Side-chain replacements in a minibinder against a Streptomyces niveus DUF6415 protein

The binder covers a largely helical surface of a DUF6415 family natural product biosynthesis protein from Streptomyces niveus, where leucines, valines and alanines lie among polar and charged residues. The 94-residue minibinder meets it with two helices.

Target sequence: MHRQSGGLDSLTLQLRGHVNLLIAELEQAMQQSEDLRAVAGIGEARRRVSGGPSALGPMRHAQCLARSTVALCAHLGRLAVSV

Starting binder: DDEDEEIRVLLRLLLEQIIDYFEVAIDDLPKSKVSKDDAAKFMNAVLRGVVAIVRPIRNKKLSRAELLKRIRELHAAIERFWDRFARRREEEDD

The two are predicted to dock like this:
């Protein structure tokens, strides 16, 4: 019961999906030209997803994933407005 | 052109708002009075809303009026979430 409660676990799972969605959207947005900031953000986000929960614990891991989703979202918006 | 510029300005403002509000909410996750499930639903709705705006911009598949409607709707949803969040945060804080 206690382990099933992952409100945090559910959030973490959804954030991993959000990161993958945003990576795919960014790769589509960069088909015509590369953006080095977005590429770096994708790399960081992939490392966080593949690295699993860290020594920092599951809450910090979720916070890191959430920061990646926000950063990738910002890159996606920036590329959409072309500046 | 001028129509594209209005969309760009509004989208930029919306993204700045998303970044600002989410950074506060992410920092508050450990002690948040909003359940983790509600936080997940809100974040999912925001991200899907952003994709629903940027993808048609890239593909040029929606009218200007429809893009503006989606931007305004997402902005309103973010403001409703933040109003609830800010009130709960102010309950006892600095």
């Amino acid at each position: 019961m206690h382990r099933q409660s992952g409100g945090l676990d559910s959030l973490t799972l959804q954030l991993r999906g959000h990161v993958n969605l945003l990576i795919a959207e960014l790769e589509q947005a960069m088909q015509q030209s590369e953006d080095l900031r977005a590429v770096a953000g994708i790399g960081e986000a992939r490392r966080r997803v593949s690295g699993g929960p860290s020594a920092l614990g599951p809450m910090r891991h979720a916070q890191c994933l959430a920061r990646s989703t926000v950063a990738l979202c910002a890159h996606l918006g920036r590329l959409a407005v072309s500046v | 052109d001028d129509e594209d510029e209005e969309i760009r300005v509004l989208l930029r403002l919306l993204l700045e708002q998303i970044i600002d509000y989410f950074e506060v909410a992410i920092d508050d996750l450990p002690k948040s009075k909003v359940s983790k499930d509600d936080a997940a639903k809100f974040m999912n709705a925001v991200l899907r809303g952003v994709v629903a705006i940027v993808r048609p911009i890239r593909n040029k598949k929606l009218s200007r009026a429809e893009l503006l409607k989606r931007i305004r709707e997402l902005h309103a949803a973010i403001e409703r979430f933040w109003d609830r969040f800010a009130r709960r945060r102010e309950e006892e804080d600095d």

Nothing here is measured in a laboratory: all structures and outcomes are computed. Each candidate is made from, and compared with, the parent sequence, meaning the best design so far. Replacements always refer to the binder and are carried forward only where stated.

(1) The replacement p.Ile19Met alters a helix 1 residue resting on target Val70 and Ala74. It is predicted to be very harmful. Methionine keeps Val70 but loses Ala74, and binder Leu47 leaves target Cys73. The branched isoleucine probably fits this shallow patch better than a flexible chain.

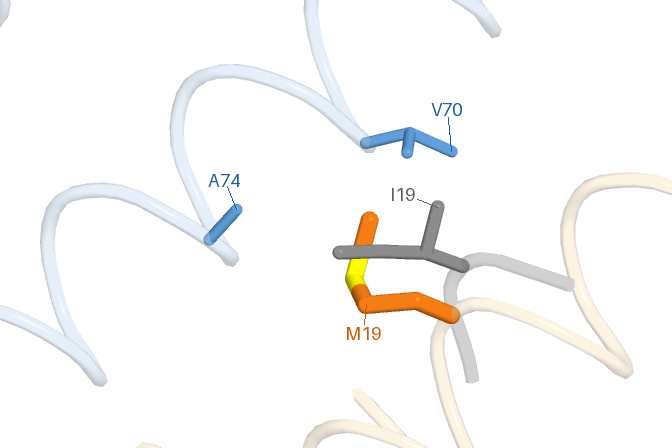
p.Ile19Met beside target Val70 and Ala74, with the old side chain gray, the new one orange and target residues blue. In every panel, a dashed line is a polar contact in that particular model; a bond that most other predictions lack is treated as absent in the text.

(2) In helix 2, p.Ile57Lys changes a residue that only grazes target Ala80. The predicted effect is strongly negative. The candidate has no reliable placement on the target. So slight a contact hardly explains this, although a charge may be poorly tolerated at this nonpolar site.

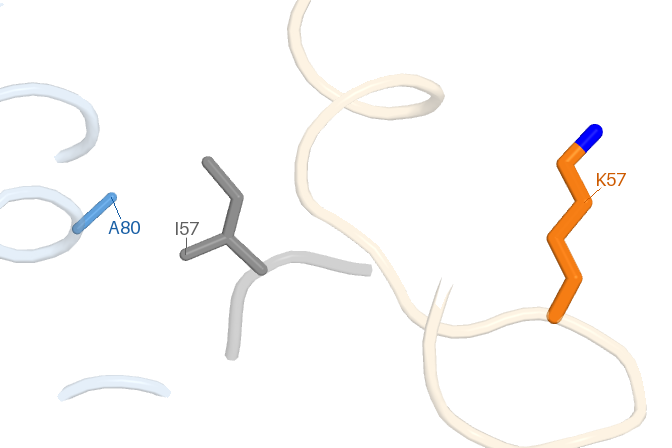
p.Ile57Lys near target Ala80, superposed on the parent's pose.

(3) Next, p.Arg58Met replaces a helix 2 arginine that forms a salt bridge with target Glu25, hydrogen-bonds to Gln28 and lies against Gln28 and Ala29. This candidate is predicted to bind far worse. Its binding arrangement is uncertain. Methionine offers length without charge, suggesting that arginine's polar tip matters.

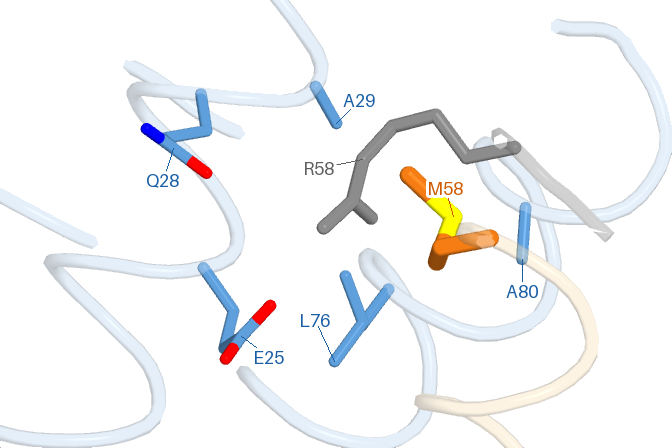
p.Arg58Met with target Glu25, Gln28, Ala29, Leu76 and Ala80.

(4) The pair p.Val54Leu/p.Arg58Asn changes the same arginine and a valine seated on target Leu76 and Ala80. It is expected to hurt greatly. Again, no dependable complex emerges. Losing the bridge to Glu25 may suffice, so the effect of the larger leucine remains unknown.

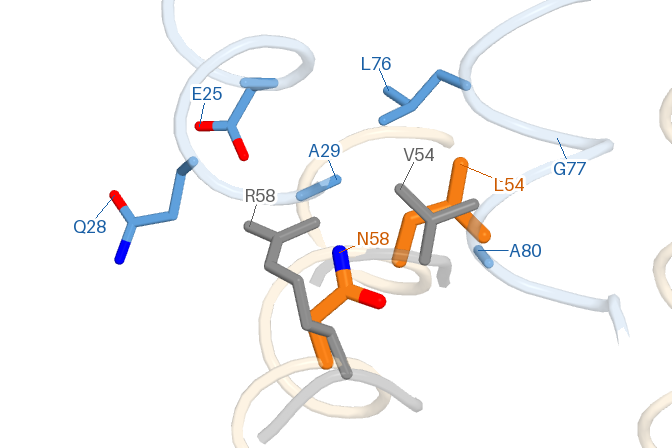
p.Val54Leu/p.Arg58Asn with target Glu25, Gln28, Ala29, Leu76, Gly77 and Ala80.

(5) With p.Met43Pro, the change falls on a helix 2 residue contacting target Leu15 and Ala66. The candidate is far inferior by the score. It cannot be docked with confidence. Proline lacks both methionine's reach and a backbone amide hydrogen, so it likely disrupts packing and helix together.

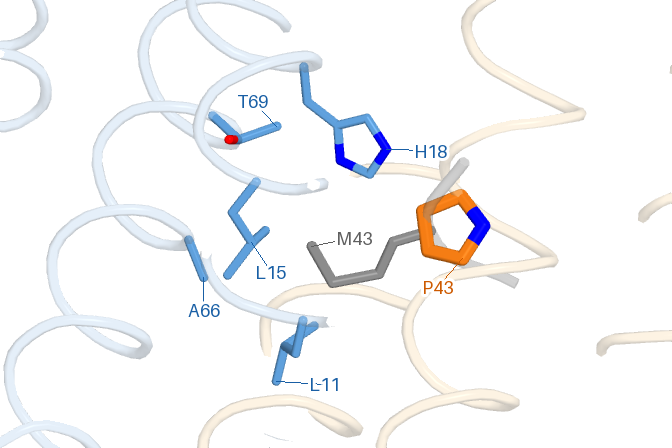
p.Met43Pro with target Leu11, Leu15, His18, Ala66 and Thr69.

(6) The replacement p.Arg55Ala shortens another helix 2 arginine paired with target Glu25. A large negative effect is predicted. Alanine only brushes the glutamate, while binder Leu29 gains target Met59. Arg58 alone apparently cannot make up for the lost charge pairing.

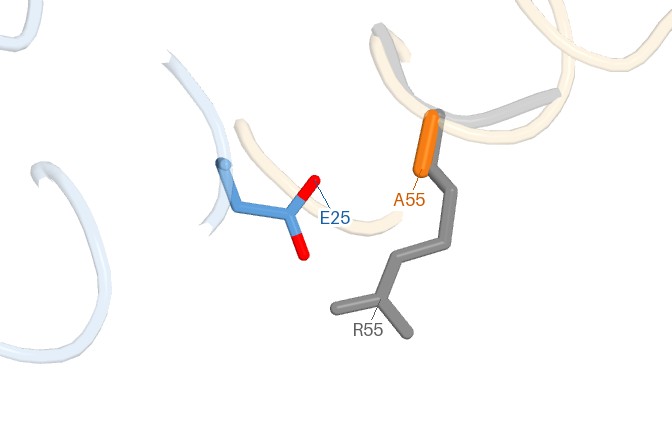
p.Arg55Ala opposite target Glu25.

(7) In helix 1, p.Leu29Phe enlarges a residue touching target Leu11. The candidate is predicted to bind much worse. Phenylalanine meets target Met59 instead, and binder Leu11, Pro30 and Leu47 lose target Val81, Gln63 and Cys73, respectively. Such scattered losses suggest that the ring shifts the binder's seating.

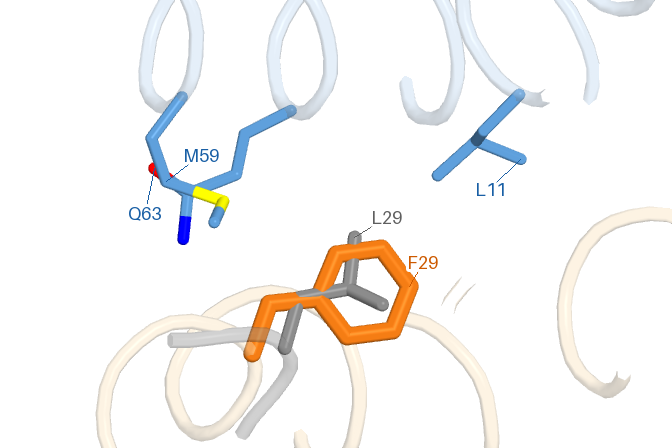
p.Leu29Phe with target Leu11, Met59 and Gln63.

(8) The pair p.Leu11Phe/p.Met43Val alters binder residues lying on target Val81 and on target Leu15 and Ala66, respectively. It is predicted to be highly harmful. Phenylalanine finds no stable partner, and valine touches target Leu15 and His18 but not Ala66. Binder Leu15 and Leu47 also lose target Gly77 and Cys73. Either change in shape could be responsible.

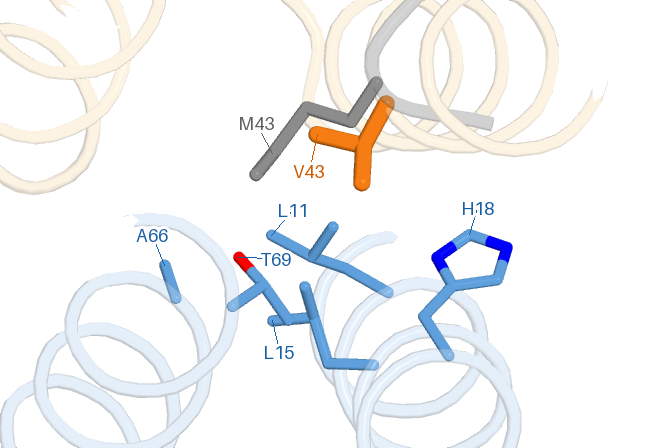
The p.Met43Val replacement with target Leu11, Leu15, His18, Ala66 and Thr69.

(9) The replacement p.Asp27Ser acts on a helix 1 aspartate that forms a salt bridge with target Arg67. It is expected to hurt. Serine merely skims target Gln63. The missing bridge may contribute in this parent, though one replacement cannot show that an acid is essential.

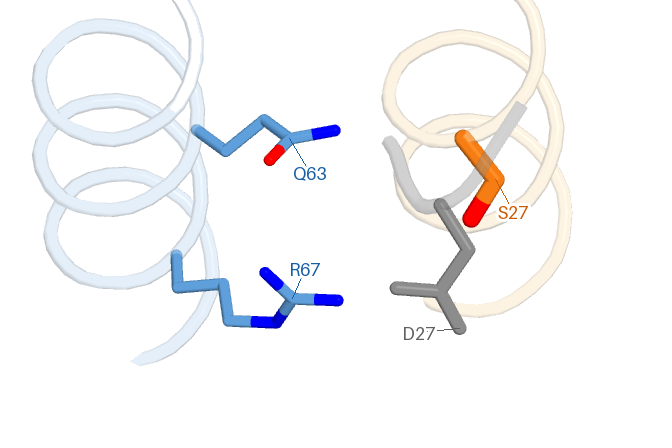
p.Asp27Ser with target Gln63 and Arg67.

(10) In helix 2, p.Ala39Leu enlarges a residue with no persistent target contact. The replacement is predicted to be helpful and enters the parent sequence. Leucine also stays clear of the target, but binder Leu29 gains target Met59, Leu47 gains target Leu21, and Arg58 stops packing against target Gln28. The benefit is presumably indirect, perhaps through packing within the binder.

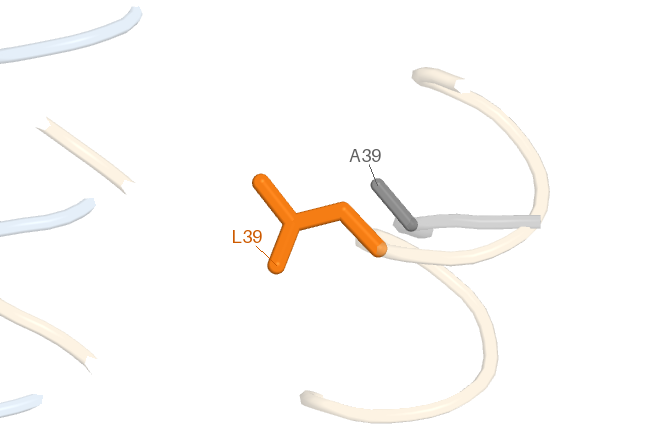
p.Ala39Leu, with no target residue close enough to draw.

(11) The replacement p.Glu16Asp shortens a helix 1 acid that has no regular partner on the target. It is predicted to be harmless, but brings no gain and is not kept. Aspartate likewise makes no lasting contact, consistent with a conservative change outside the interface.

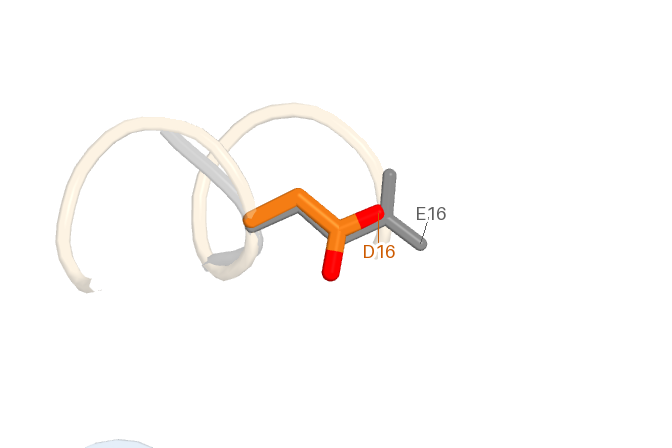
p.Glu16Asp, with no target residue within drawing range.

(12) In helix 2, p.Val50Ala trims a residue that now lightly touches target Cys73 and Leu76. The predicted effect is strongly negative. Alanine holds neither contact. Binder Met43 and Leu47 lose target Ala66 and Leu21, although Arg55 gains packing against Glu25. Valine may fill space that supports the surrounding interface.

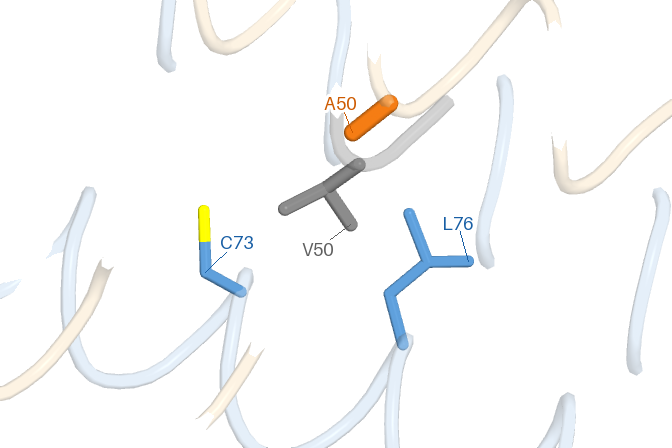
p.Val50Ala with target Cys73 and Leu76.

(13) The pair p.Ile26Gln/p.Pro30Tyr changes two helix 1 residues. Ile26 lies against target Gln63, Ala66 and Arg67, with a backbone hydrogen bond to Gln63, while Pro30 touches Met59 and Gln63. The candidate is far inferior by the score. Its position on the target is unresolved. Added polarity at 26 or bulk at 30 could each spoil the fit.

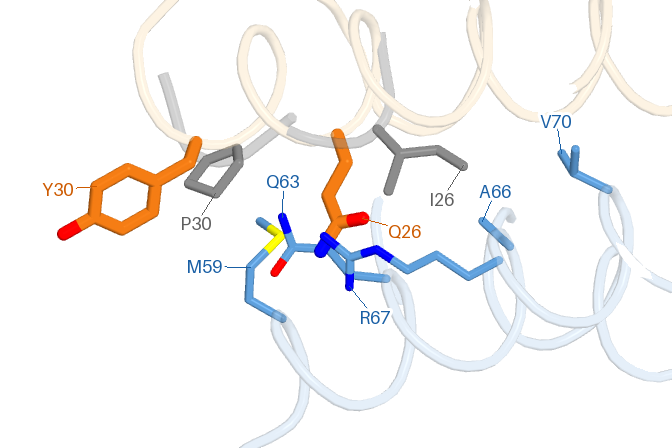
p.Ile26Gln/p.Pro30Tyr superposed on the parent's pose, with target Met59, Gln63, Ala66, Arg67 and Val70.

(14) The pair p.Glu23Thr/p.Ile26Met changes that isoleucine and a helix 1 glutamate bridging to target Arg67 in this parent. The candidate is predicted to bind worse. Threonine loses the bridge, and methionine keeps the backbone bond but packs only on Ala66. Binder Pro30 and Met43 lose target Gln63 and Thr69, while Arg55 and Arg58 gain contacts with Glu25 and Gln28. A looser hold around Arg67 is a plausible cause, attributable to either replacement.

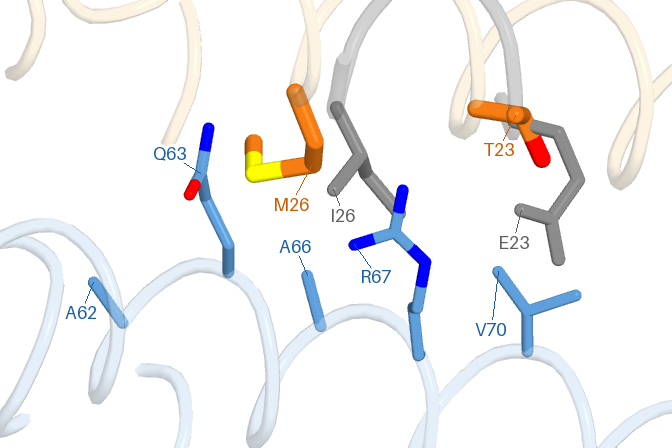
p.Glu23Thr/p.Ile26Met with target Ala62, Gln63, Ala66, Arg67 and Val70.

(15) The pair p.Phe22Leu/p.Glu23Asp shrinks helix 1 neighbors that contact target Val70 and Arg67, respectively. It is expected to help, and both replacements join the parent sequence. Leucine still rests on Val70 and aspartate keeps the salt bridge. Smaller side chains may fit more closely, but the unchanged contacts neither explain the gain nor assign it.

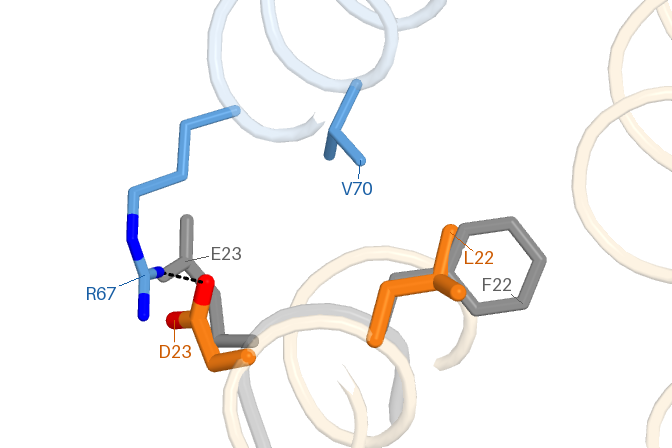
p.Phe22Leu/p.Glu23Asp with target Arg67 and Val70.

(16) The pair p.Val50Arg/p.Ile57Lys puts positive charges at a binder site grazing target Cys73 and Leu76 and at one now packed on Ala80. It is predicted to be severely harmful. No trustworthy pose results. The lysine was already damaging alone, so arginine's share is unknown, though both probably suit this nonpolar patch poorly.

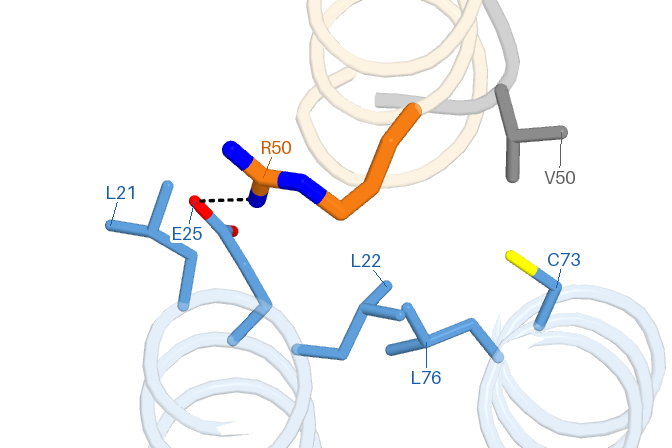
The p.Val50Arg replacement with target Leu21, Leu22, Glu25, Cys73 and Leu76.

(17) The pair p.Leu22Met/p.Asp27His changes a binder contact with target Val70 and a salt bridge to Arg67. The predicted effect is neutral, and the parent sequence stands. Methionine keeps Val70, while histidine gives up the bridge and just reaches Gln63. Unlike candidate 9, this one tolerates losing Asp27, perhaps because Asp23 serves Arg67 or the replacements offset each other.

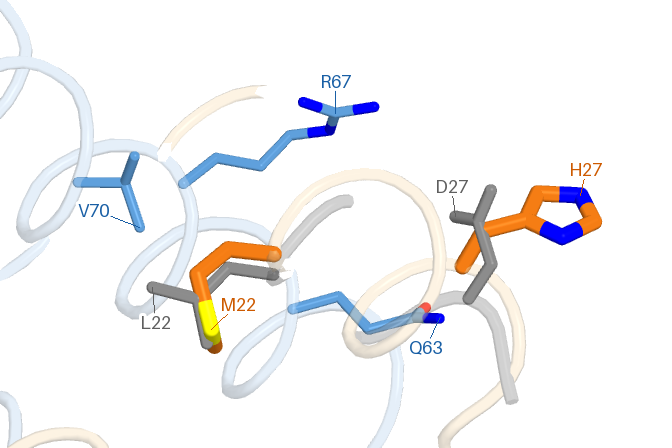
p.Leu22Met/p.Asp27His with target Gln63, Arg67 and Val70.

(18) In helix 2, p.Leu47Thr alters a residue lying against target His18 and Leu22. The candidate is superior by the score and becomes the parent sequence. Threonine retains both contacts, and binder Val50 now packs on target Cys73. The smaller side chain may let the helix settle closer.

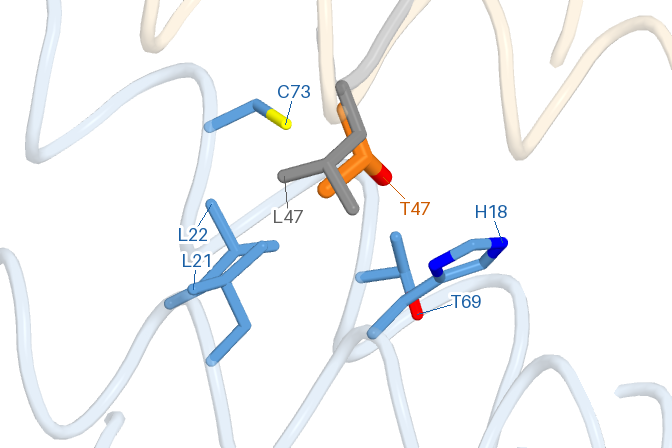
p.Leu47Thr with target His18, Leu21, Leu22, Thr69 and Cys73.

The best design overall carries p.Phe22Leu/p.Glu23Asp/p.Ala39Leu/p.Leu47Thr. It is predicted to bind far better than the starting binder, with a confidently modelled interface.

Final binder: DDEDEEIRVLLRLLLEQIIDYLDVAIDDLPKSKVSKDDLAKFMNAVTRGVVAIVRPIRNKKLSRAELLKRIRELHAAIERFWDRFARRREEEDD

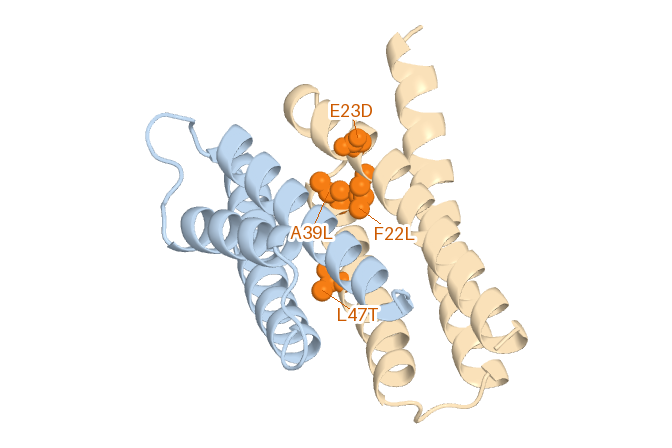
The final complex, with the target pale blue, the binder pale orange and side chains differing from the start as orange spheres.

The predictions favor a closely fitted nonpolar interface supported by charge pairs. Target Glu25 is best met by arginines at both binder positions 55 and 58. Target Arg67 is served by acids at 23 and 27, although the latter can be dispensable. Between these sites, the favored binder residues are leucine or methionine at 22 against Val70, isoleucine at 26 against Gln63, Ala66 and Arg67, and methionine at 43 against target Leu15, Ala66, Thr69 and Val70. Compact threonine at 47 suits target His18 and Leu22, while valines at 50 and 54 cover Cys73, Leu76 and Ala80. Binder Ile19 and Ile57 are worth keeping, and leucine at 39 appears to help indirectly.

The predictions disfavor removing either arginine, proline at 43, alanine at 50, methionine at 19, lysine at 57 and phenylalanine at 29. Aromatic residues at 11 and 30, glutamine at 26 and arginine at 50 also warrant caution, though each appears only alongside another replacement.